# Reading a minibinder's interface with a Bet v1-like protein

The starting design is a 75-residue minibinder that rests its third helix and its C-terminal loop against a Bet v1-like protein from Kickxellaceae. All structures and binding outcomes here are computed predictions, and none comes from an assay.

Target sequence: MSTTHNTESRVIKAPASKVWEVLRAQDFRFWSLVKCVEFSSTPSDVGGIRTTMFVDGTVQKHRLVELSEVARSLTYEIVESEPAAPSLSAQHTLRVFHVSTDDTAFVQWSSDYSSDSSLETVMDAKFKKLDALAELAKATEN

Starting design: MLQDVKRRAAAIVAAYANETMPLRDLLKVTIDLLNEIMNNYDRYPESDRDQVDQVLNDLYRVAFKVQKKLGILIY

Structure prediction before any mutation:
Amino acid sequence: MSTTHNTESRVIKAPASKVWEVLRAQDFRFWSLVKCVEFSSTPSDVGGIRTTMFVDGTVQKHRLVELSEVARSLTYEIVESEPAAPSLSAQHTLRVFHVSTDDTAFVQWSSDYSSDSSLETVMDAKFKKLDALAELAKATEN
Amino acid sequence: MLQDVKRRAAAIVAAYANETMPLRDLLKVTIDLLNEIMNNYDRYPESDRDQVDQVLNDLYRVAFKVQKKLGILIY
Repeated sequence: MSTTHNTESRVIKAPASKVWEVLRAQDFRFWSLVKCVEFSSTPSDVGGIRTTMFVDGTVQKHRLVELSEVARSLTYEIVESEPAAPSLSAQHTLRVFHVSTDDTAFVQWSSDYSSDSSLETVMDAKFKKLDALAELAKATEN
Repeated sequence: MLQDVKRRAAAIVAAYANETMPLRDLLKVTIDLLNEIMNNYDRYPESDRDQVDQVLNDLYRVAFKVQKKLGILIY
């Protein structure tokens, strides 16, 4: 089991464009663990910071590293966390693919962690991602 | 012993699914078993590794779900 890389995925029975529009907003309104997101700049501005507040009171600042509308991909990193994150360096990518055989969306959520991330950190991240993907499906598969 | 922890994990999964145990108690027994397995991880034969990893996966799933319901989940 890898402790530096994690990828979770889901096929969502909705058009890839619809799923992408929800994800590219970066406000995570579909996910019950996120209380709110505040943007310091336009959400699509690469290098921009967003502040994500989770329902348990955790506050993280995320910096957008890359956004591609053509590839339906965005990459962000956590630059601050209170309480401090178990891994100080992590980069995360959300990607949406069109599945042409049935016009569904294949969503990948992957992470790369600094070298000493624990199994506990990776397993926790796995189930958070799976939880979010399930709620994304519920929000888009109307 | 792999068989023992498999049986104990299955009981935890069932207790969560059937709601037969208070969530704080369920979280405690789940974390205790996780720590036991992780503290003894090197004692499991390599041939058992995939099954031990599956047991850990099932226990972390329960721990996540219980922590979410209790409102104590840290991102």

Along the binder's third helix, Asn57, Tyr60, Arg61, Phe64 and Lys68 follow a helical stretch of the target from Glu120 to Glu135. The binder's tail, Leu73 to Tyr75, reaches toward target Trp31, Leu33, Phe54 and Lys128. Each variant is made from, and compared with, the best design so far, called the template.

## 1. Isoleucine in place of Tyr60

Binder Tyr60 lies against target Glu120, Met123 and Phe127. Does isoleucine in its place enhance binding?

Result: No, it reduces predicted binding, and the template stays. The variant has no reliable bound pose, so its contacts cannot be read. A short, branched side chain probably covers less of this surface than a ring does.

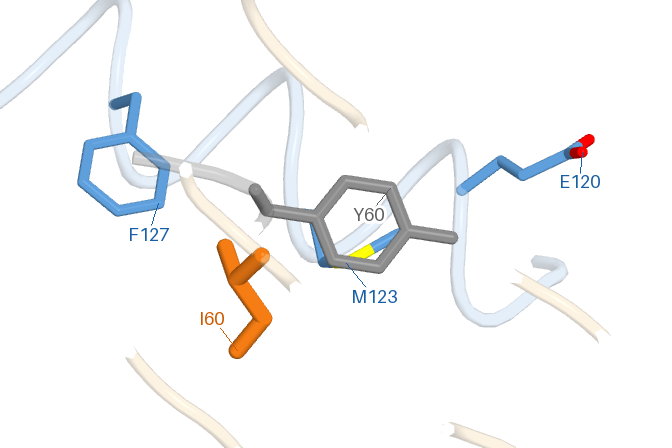
Isoleucine (orange) in place of binder Tyr60 (gray), with target Glu120, Met123 and Phe127 in blue. Only one of the repeated predictions is pictured each time, with dashes for its possible hydrogen bonds; the text follows the consensus of the predictions, so the two can differ.

## 2. Arginine in place of Lys68

Binder Lys68 leans on target Asp131 and forms salt bridges with it and Glu135. How does a variant with arginine here bind compared with the template?

Result: It is predicted to bind more weakly and is set aside. Its placement on the target is uncertain. Arginine keeps the positive charge, so its greater length or broad, flat tip may be the difficulty.

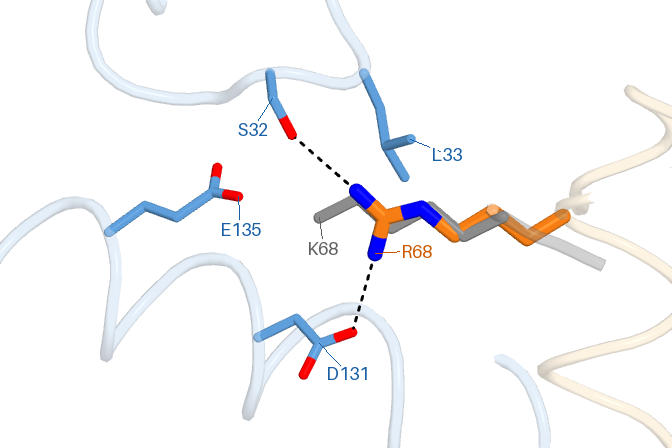
Arginine in place of binder Lys68, with target Ser32, Leu33, Asp131 and Glu135.

## 3. Tyrosine in place of Leu73

In the binder's tail, Leu73 makes a hydrophobic contact with target Leu33. Does tyrosine here damage binding?

Result: It does; modelled binding suffers, and leucine stays. No dependable pose emerges, but a larger, stiffer side chain with a polar tip may fit poorly beside the target loop.

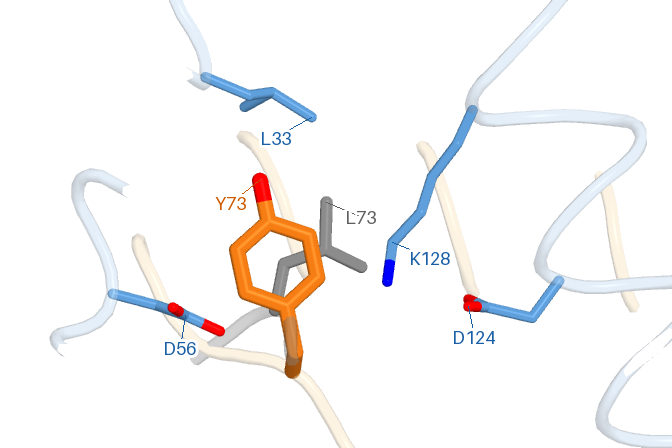
Tyrosine in place of binder Leu73, with target Leu33, Asp56, Asp124 and Lys128.

## 4. Methionine in place of Phe64

Binder Phe64 sits centrally, among target Leu33, Phe127, Lys128 and Asp131. Does methionine in its place enhance binding?

Result: No, computed binding falls, and the change is dropped. The variant cannot be placed with confidence. Methionine is also hydrophobic, which suggests that the site needs the breadth and rigidity of a ring.

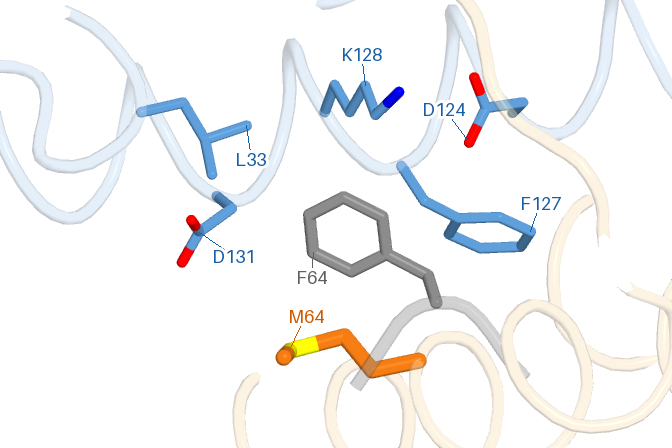
Methionine in place of binder Phe64, with target Leu33, Asp124, Phe127, Lys128 and Asp131.

## 5. Threonine in place of Arg61

Arg61, on the binder's third helix, rests against target Phe127. How does the threonine variant compare with the template?

Result: It is expected to bind more weakly, so the template is unchanged. Its pose is unresolved. Threonine may be too short to reach the target's ring, and its branching next to the backbone tends to suit helices poorly.

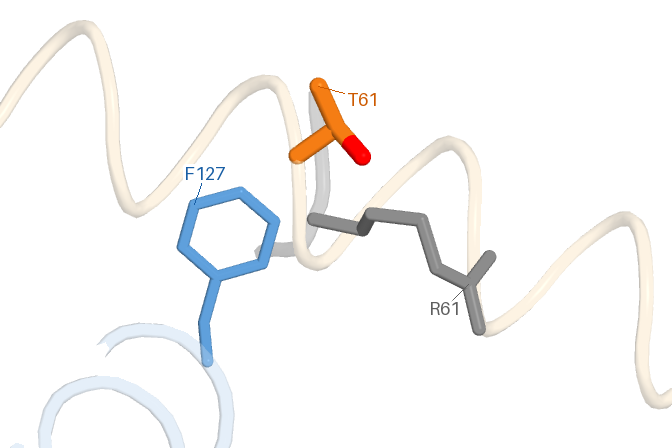
Threonine in place of binder Arg61, with target Phe127.

## 6. Phenylalanine in place of Tyr60

This change removes the hydroxyl from the binder ring that meets target Glu120, Met123 and Phe127. Does it damage binding?

Result: It doesn't; predicted binding improves greatly, and this variant becomes the template. Phe60 touches the same target residues, so the contacts alone do not explain the gain. Plausibly the hydroxyl gives up water on binding without finding a good hydrogen-bond partner, whereas the bare ring packs without that cost.

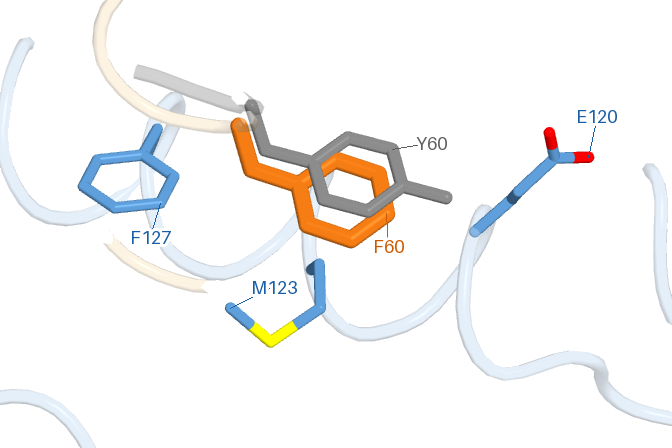
Phenylalanine in place of binder Tyr60, with target Glu120, Met123 and Phe127.

## 7. Leucine in place of Ile74

Ile74, in the binder's tail, hydrogen-bonds through its backbone to target Lys128. Does leucine here enhance binding?

Result: No, predicted binding is about the same, and the template keeps isoleucine. Leu74 loses that bond and only grazes target Asp124. Binder Leu73 now meets target Asp56, while binder Tyr75 gains target Asp124 but loses its contact with Phe54 and its backbone bond to Asp56. The tail seems to trade one arrangement for another of similar worth.

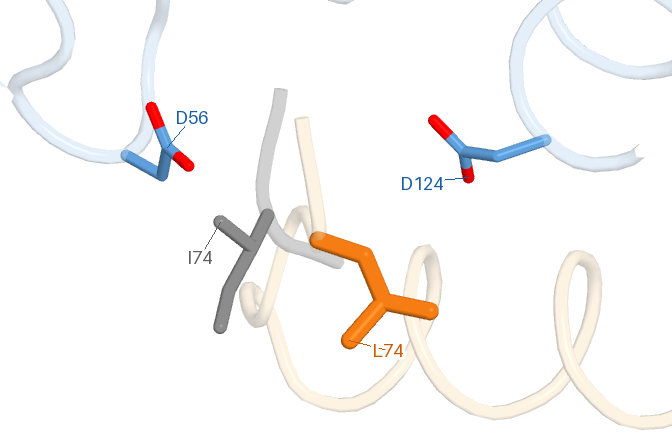
Leucine in place of binder Ile74, with target Asp56 and Asp124.

## 8. Methionine in place of Phe64, alongside Phe60

In the current template, binder Phe64 contacts target Phe127, Lys128 and Asp131. How does the methionine variant bind in this setting?

Result: It binds far more weakly in the prediction, and Phe64 stays. Again there is no trustworthy pose. The binder's Phe60, one helical turn away, apparently cannot make up for losing this ring.

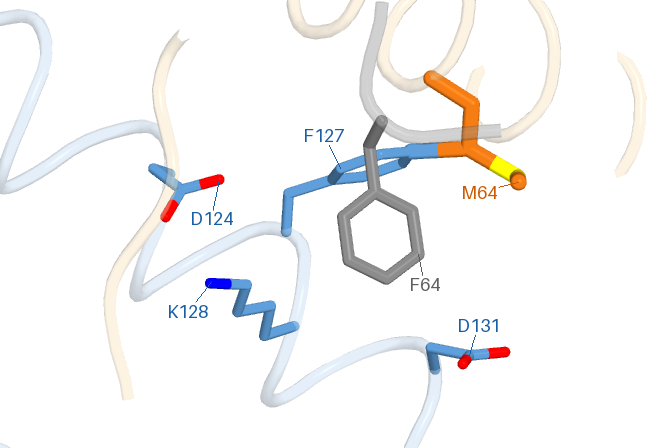
Methionine in place of binder Phe64, with target Asp124, Phe127, Lys128 and Asp131.

## 9. Arginine in place of Lys68, alongside Phe60

Binder Lys68 still pairs with target Asp131 and Glu135. Does arginine damage binding in this template?

Result: It does; computed binding suffers badly, and lysine is retained. The variant settles into no convincing pose. Losses in both backgrounds suggest that these acidic residues select for side-chain shape as well as charge.

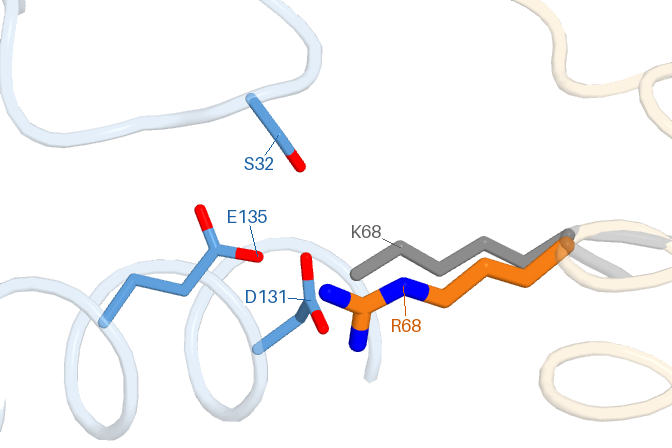
Arginine in place of binder Lys68, laid onto the earlier design's pose, with target Ser32, Asp131 and Glu135.

## 10. Valine in place of Leu56

Leu56, on the binder's third helix, only brushes target Met1 and Leu119. Does valine here enhance binding?

Result: No, it sharply reduces predicted binding and is not kept. The pose becomes uncertain, and such light contacts hardly explain so large a loss. Valine favors helices less than leucine does, so it may unsettle the binder's own structure.

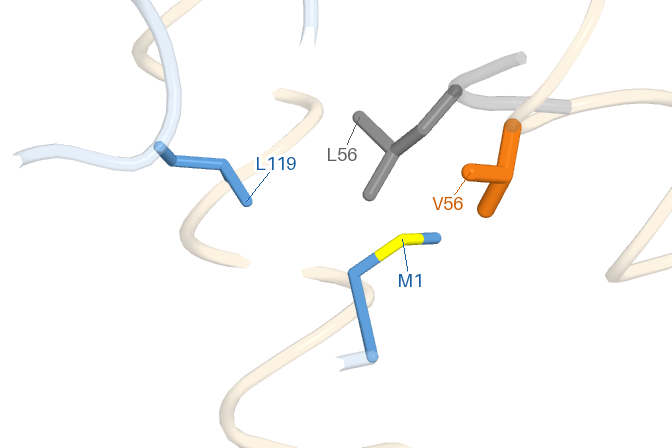
Valine in place of binder Leu56, with target Met1 and Leu119.

## 11. Histidine in place of Asn35 and leucine in place of Phe60

Asn35, on the binder's second helix, has no lasting contact with the target, while binder Phe60 meets target Glu120, Met123 and Phe127. How does a variant with both changes compare with the template?

Result: It is predicted to bind far more weakly, and neither change is kept. No reliable pose is available. Losing the ring is the likelier cause, given the earlier isoleucine variant, but an effect of histidine cannot be separated out.

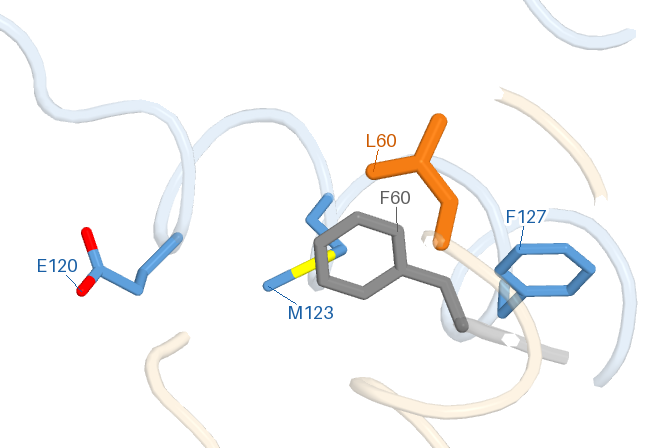
Leucine in place of binder Phe60, with target Glu120, Met123 and Phe127.

## 12. Phenylalanine in place of Tyr75

The binder's last residue lies against target Phe54, Thr58, Gln60 and Lys128, and its backbone hydrogen-bonds to target Asp56. Does phenylalanine here damage binding?

Result: It doesn't; modelled binding improves, and this variant becomes the template. Phe75 leaves target Gln60, picks up Trp31 and Leu33, and keeps the other contacts, including the backbone bond. Without a hydroxyl, the ring probably settles more easily among these hydrophobic side chains.

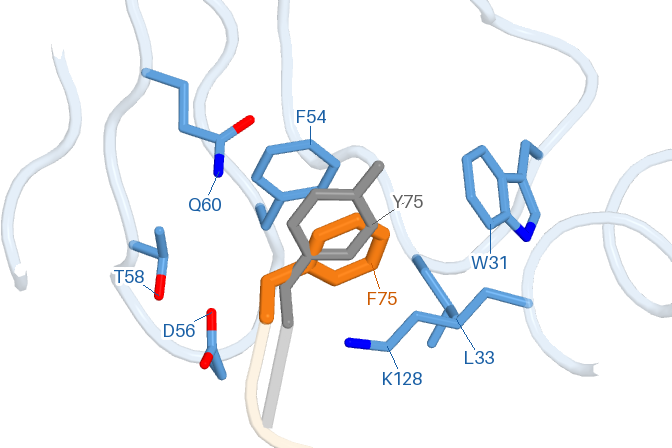
Phenylalanine in place of binder Tyr75, with target Trp31, Leu33, Phe54, Asp56, Thr58, Gln60 and Lys128.

## 13. Glutamate in place of Asn57 and leucine in place of Phe60

Binder Asn57 touches target Met123 and hydrogen-bonds to Lys126, while binder Phe60 now covers target Leu119, Glu120, Met123 and Phe127. Do these changes together enhance binding?

Result: No, they greatly reduce predicted binding, and the template stands. Both new residues touch target Met123 and Phe127, but the bond to Lys126 and the contacts with Leu119 and Glu120 are gone from these positions. Either loss could matter. Notably, glutamate forms no salt bridge with the nearby target lysine despite their opposite charges.

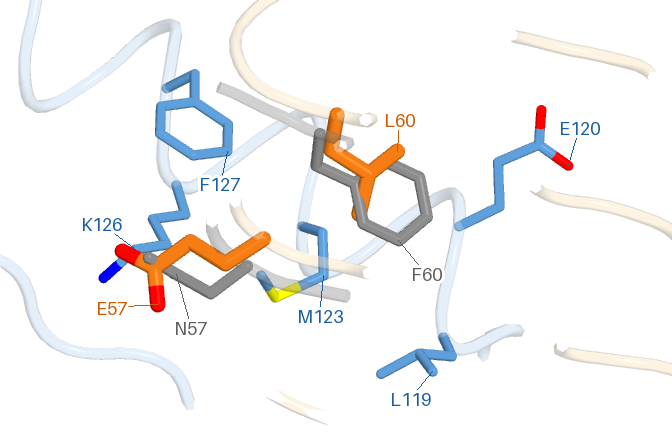
Glutamate in place of binder Asn57 and leucine in place of Phe60, with target Leu119, Glu120, Met123, Lys126 and Phe127.

## 14. Phenylalanine in place of Leu56

Binder Leu56 now makes only glancing contact with target Leu119. How does a variant with phenylalanine here bind compared with the template?

Result: It is expected to bind far more weakly, so leucine stays. Phe56 reaches target Met1 and Met123, but binder Asn57 loses its hold on Met123, and binder Phe60 exchanges target Leu119 and Glu120 for Asp124. The added bulk appears to gain contacts by displacing more useful ones.

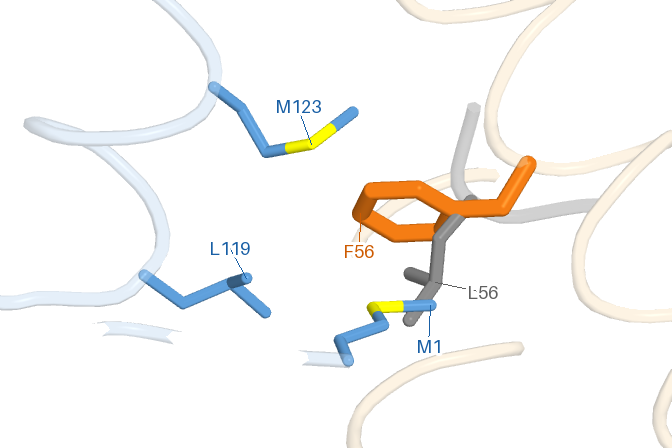
Phenylalanine in place of binder Leu56, with target Met1, Leu119 and Met123.

## 15. Glutamate in place of Arg61 and lysine in place of Ile74

Binder Arg61 rests on target Phe127, and the backbone of binder Ile74 bonds to target Lys128. Does this pair of changes damage binding?

Result: It doesn't; computed binding improves, and both changes enter the template. Glu61 and Lys74 keep the same contacts, which leaves the gain unexplained, and neither can be credited alone. Glutamate, unlike threonine, may be long enough to stand in for arginine against the ring. Lysine may suit the tail's acidic surroundings near target Asp56.

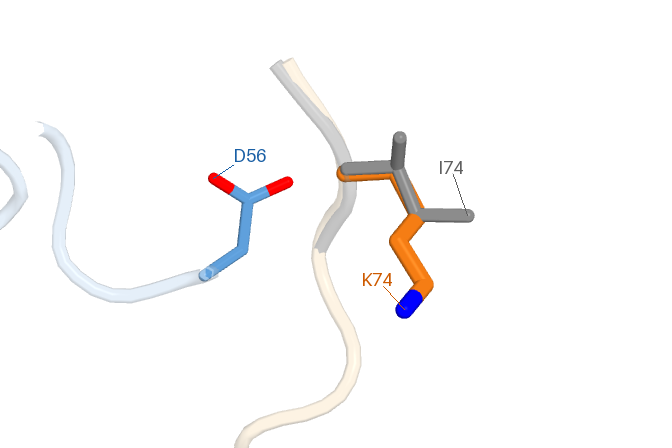
Lysine in place of binder Ile74, with target Asp56.

## 16. Methionine in place of Leu56

Binder Leu56 still just skims target Leu119. Does methionine in its place enhance binding?

Result: No, predicted binding is essentially unaltered, and the template keeps leucine. Met56 sits more fully against target Leu119, with no evident benefit. It is probably tolerated because it favors helices, unlike valine, and is slim and flexible, unlike phenylalanine.

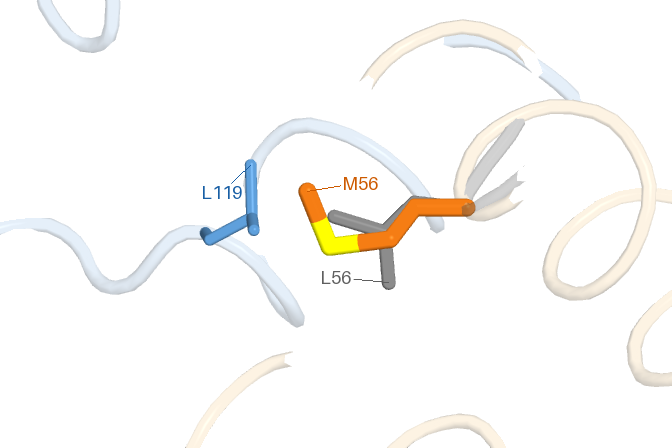
Methionine in place of binder Leu56, with target Leu119.

## What this target wants from a binder

The best design is variant 15, predicted to bind far better than the start. It carries phenylalanine in place of both Tyr60 and Tyr75, glutamate in place of Arg61 and lysine in place of Ile74, and its interface is modelled with confidence.

Final design: MLQDVKRRAAAIVAAYANETMPLRDLLKVTIDLLNEIMNNYDRYPESDRDQVDQVLNDLFEVAFKVQKKLGILKF

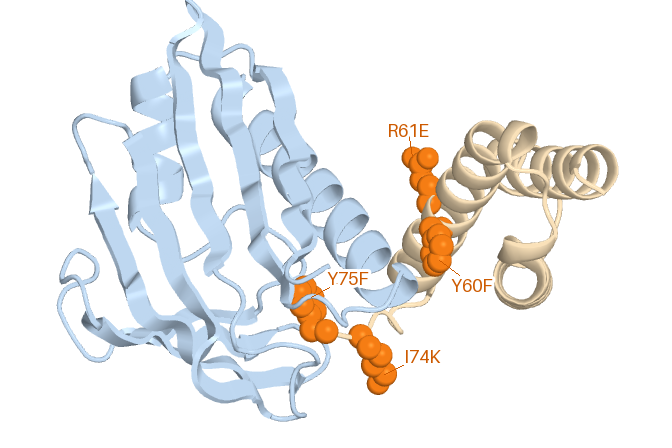
The final complex, with the target pale blue, the binder pale orange and the side chains that differ from the start as orange spheres.

The predictions favor phenylalanine at binder positions 60, 64 and 75. Phe60 and Phe64 lie along the target helix and share its Phe127, while Phe75 sits among target Trp31, Leu33 and Phe54. Tyrosine fares worse at 60 and 75, as do isoleucine at 60 and methionine at 64.

Around these rings, the favored design keeps Lys68 paired with target Asp131 and Glu135, where arginine is a poor substitute. Binder Asn57 bonds to target Lys126, and binder Met38 meets target Leu119 and Glu120, though no variant isolates the contribution of either.

Elsewhere on the binder, the predictions favor leucine or methionine at 56 and leucine over tyrosine at 73. Glutamate at 61 and lysine at 74 are supported as a pair. They argue against valine at 56 or threonine at 61, both short and branched near the helix backbone, and against a bulky ring at 56 that disturbs its neighbors' contacts.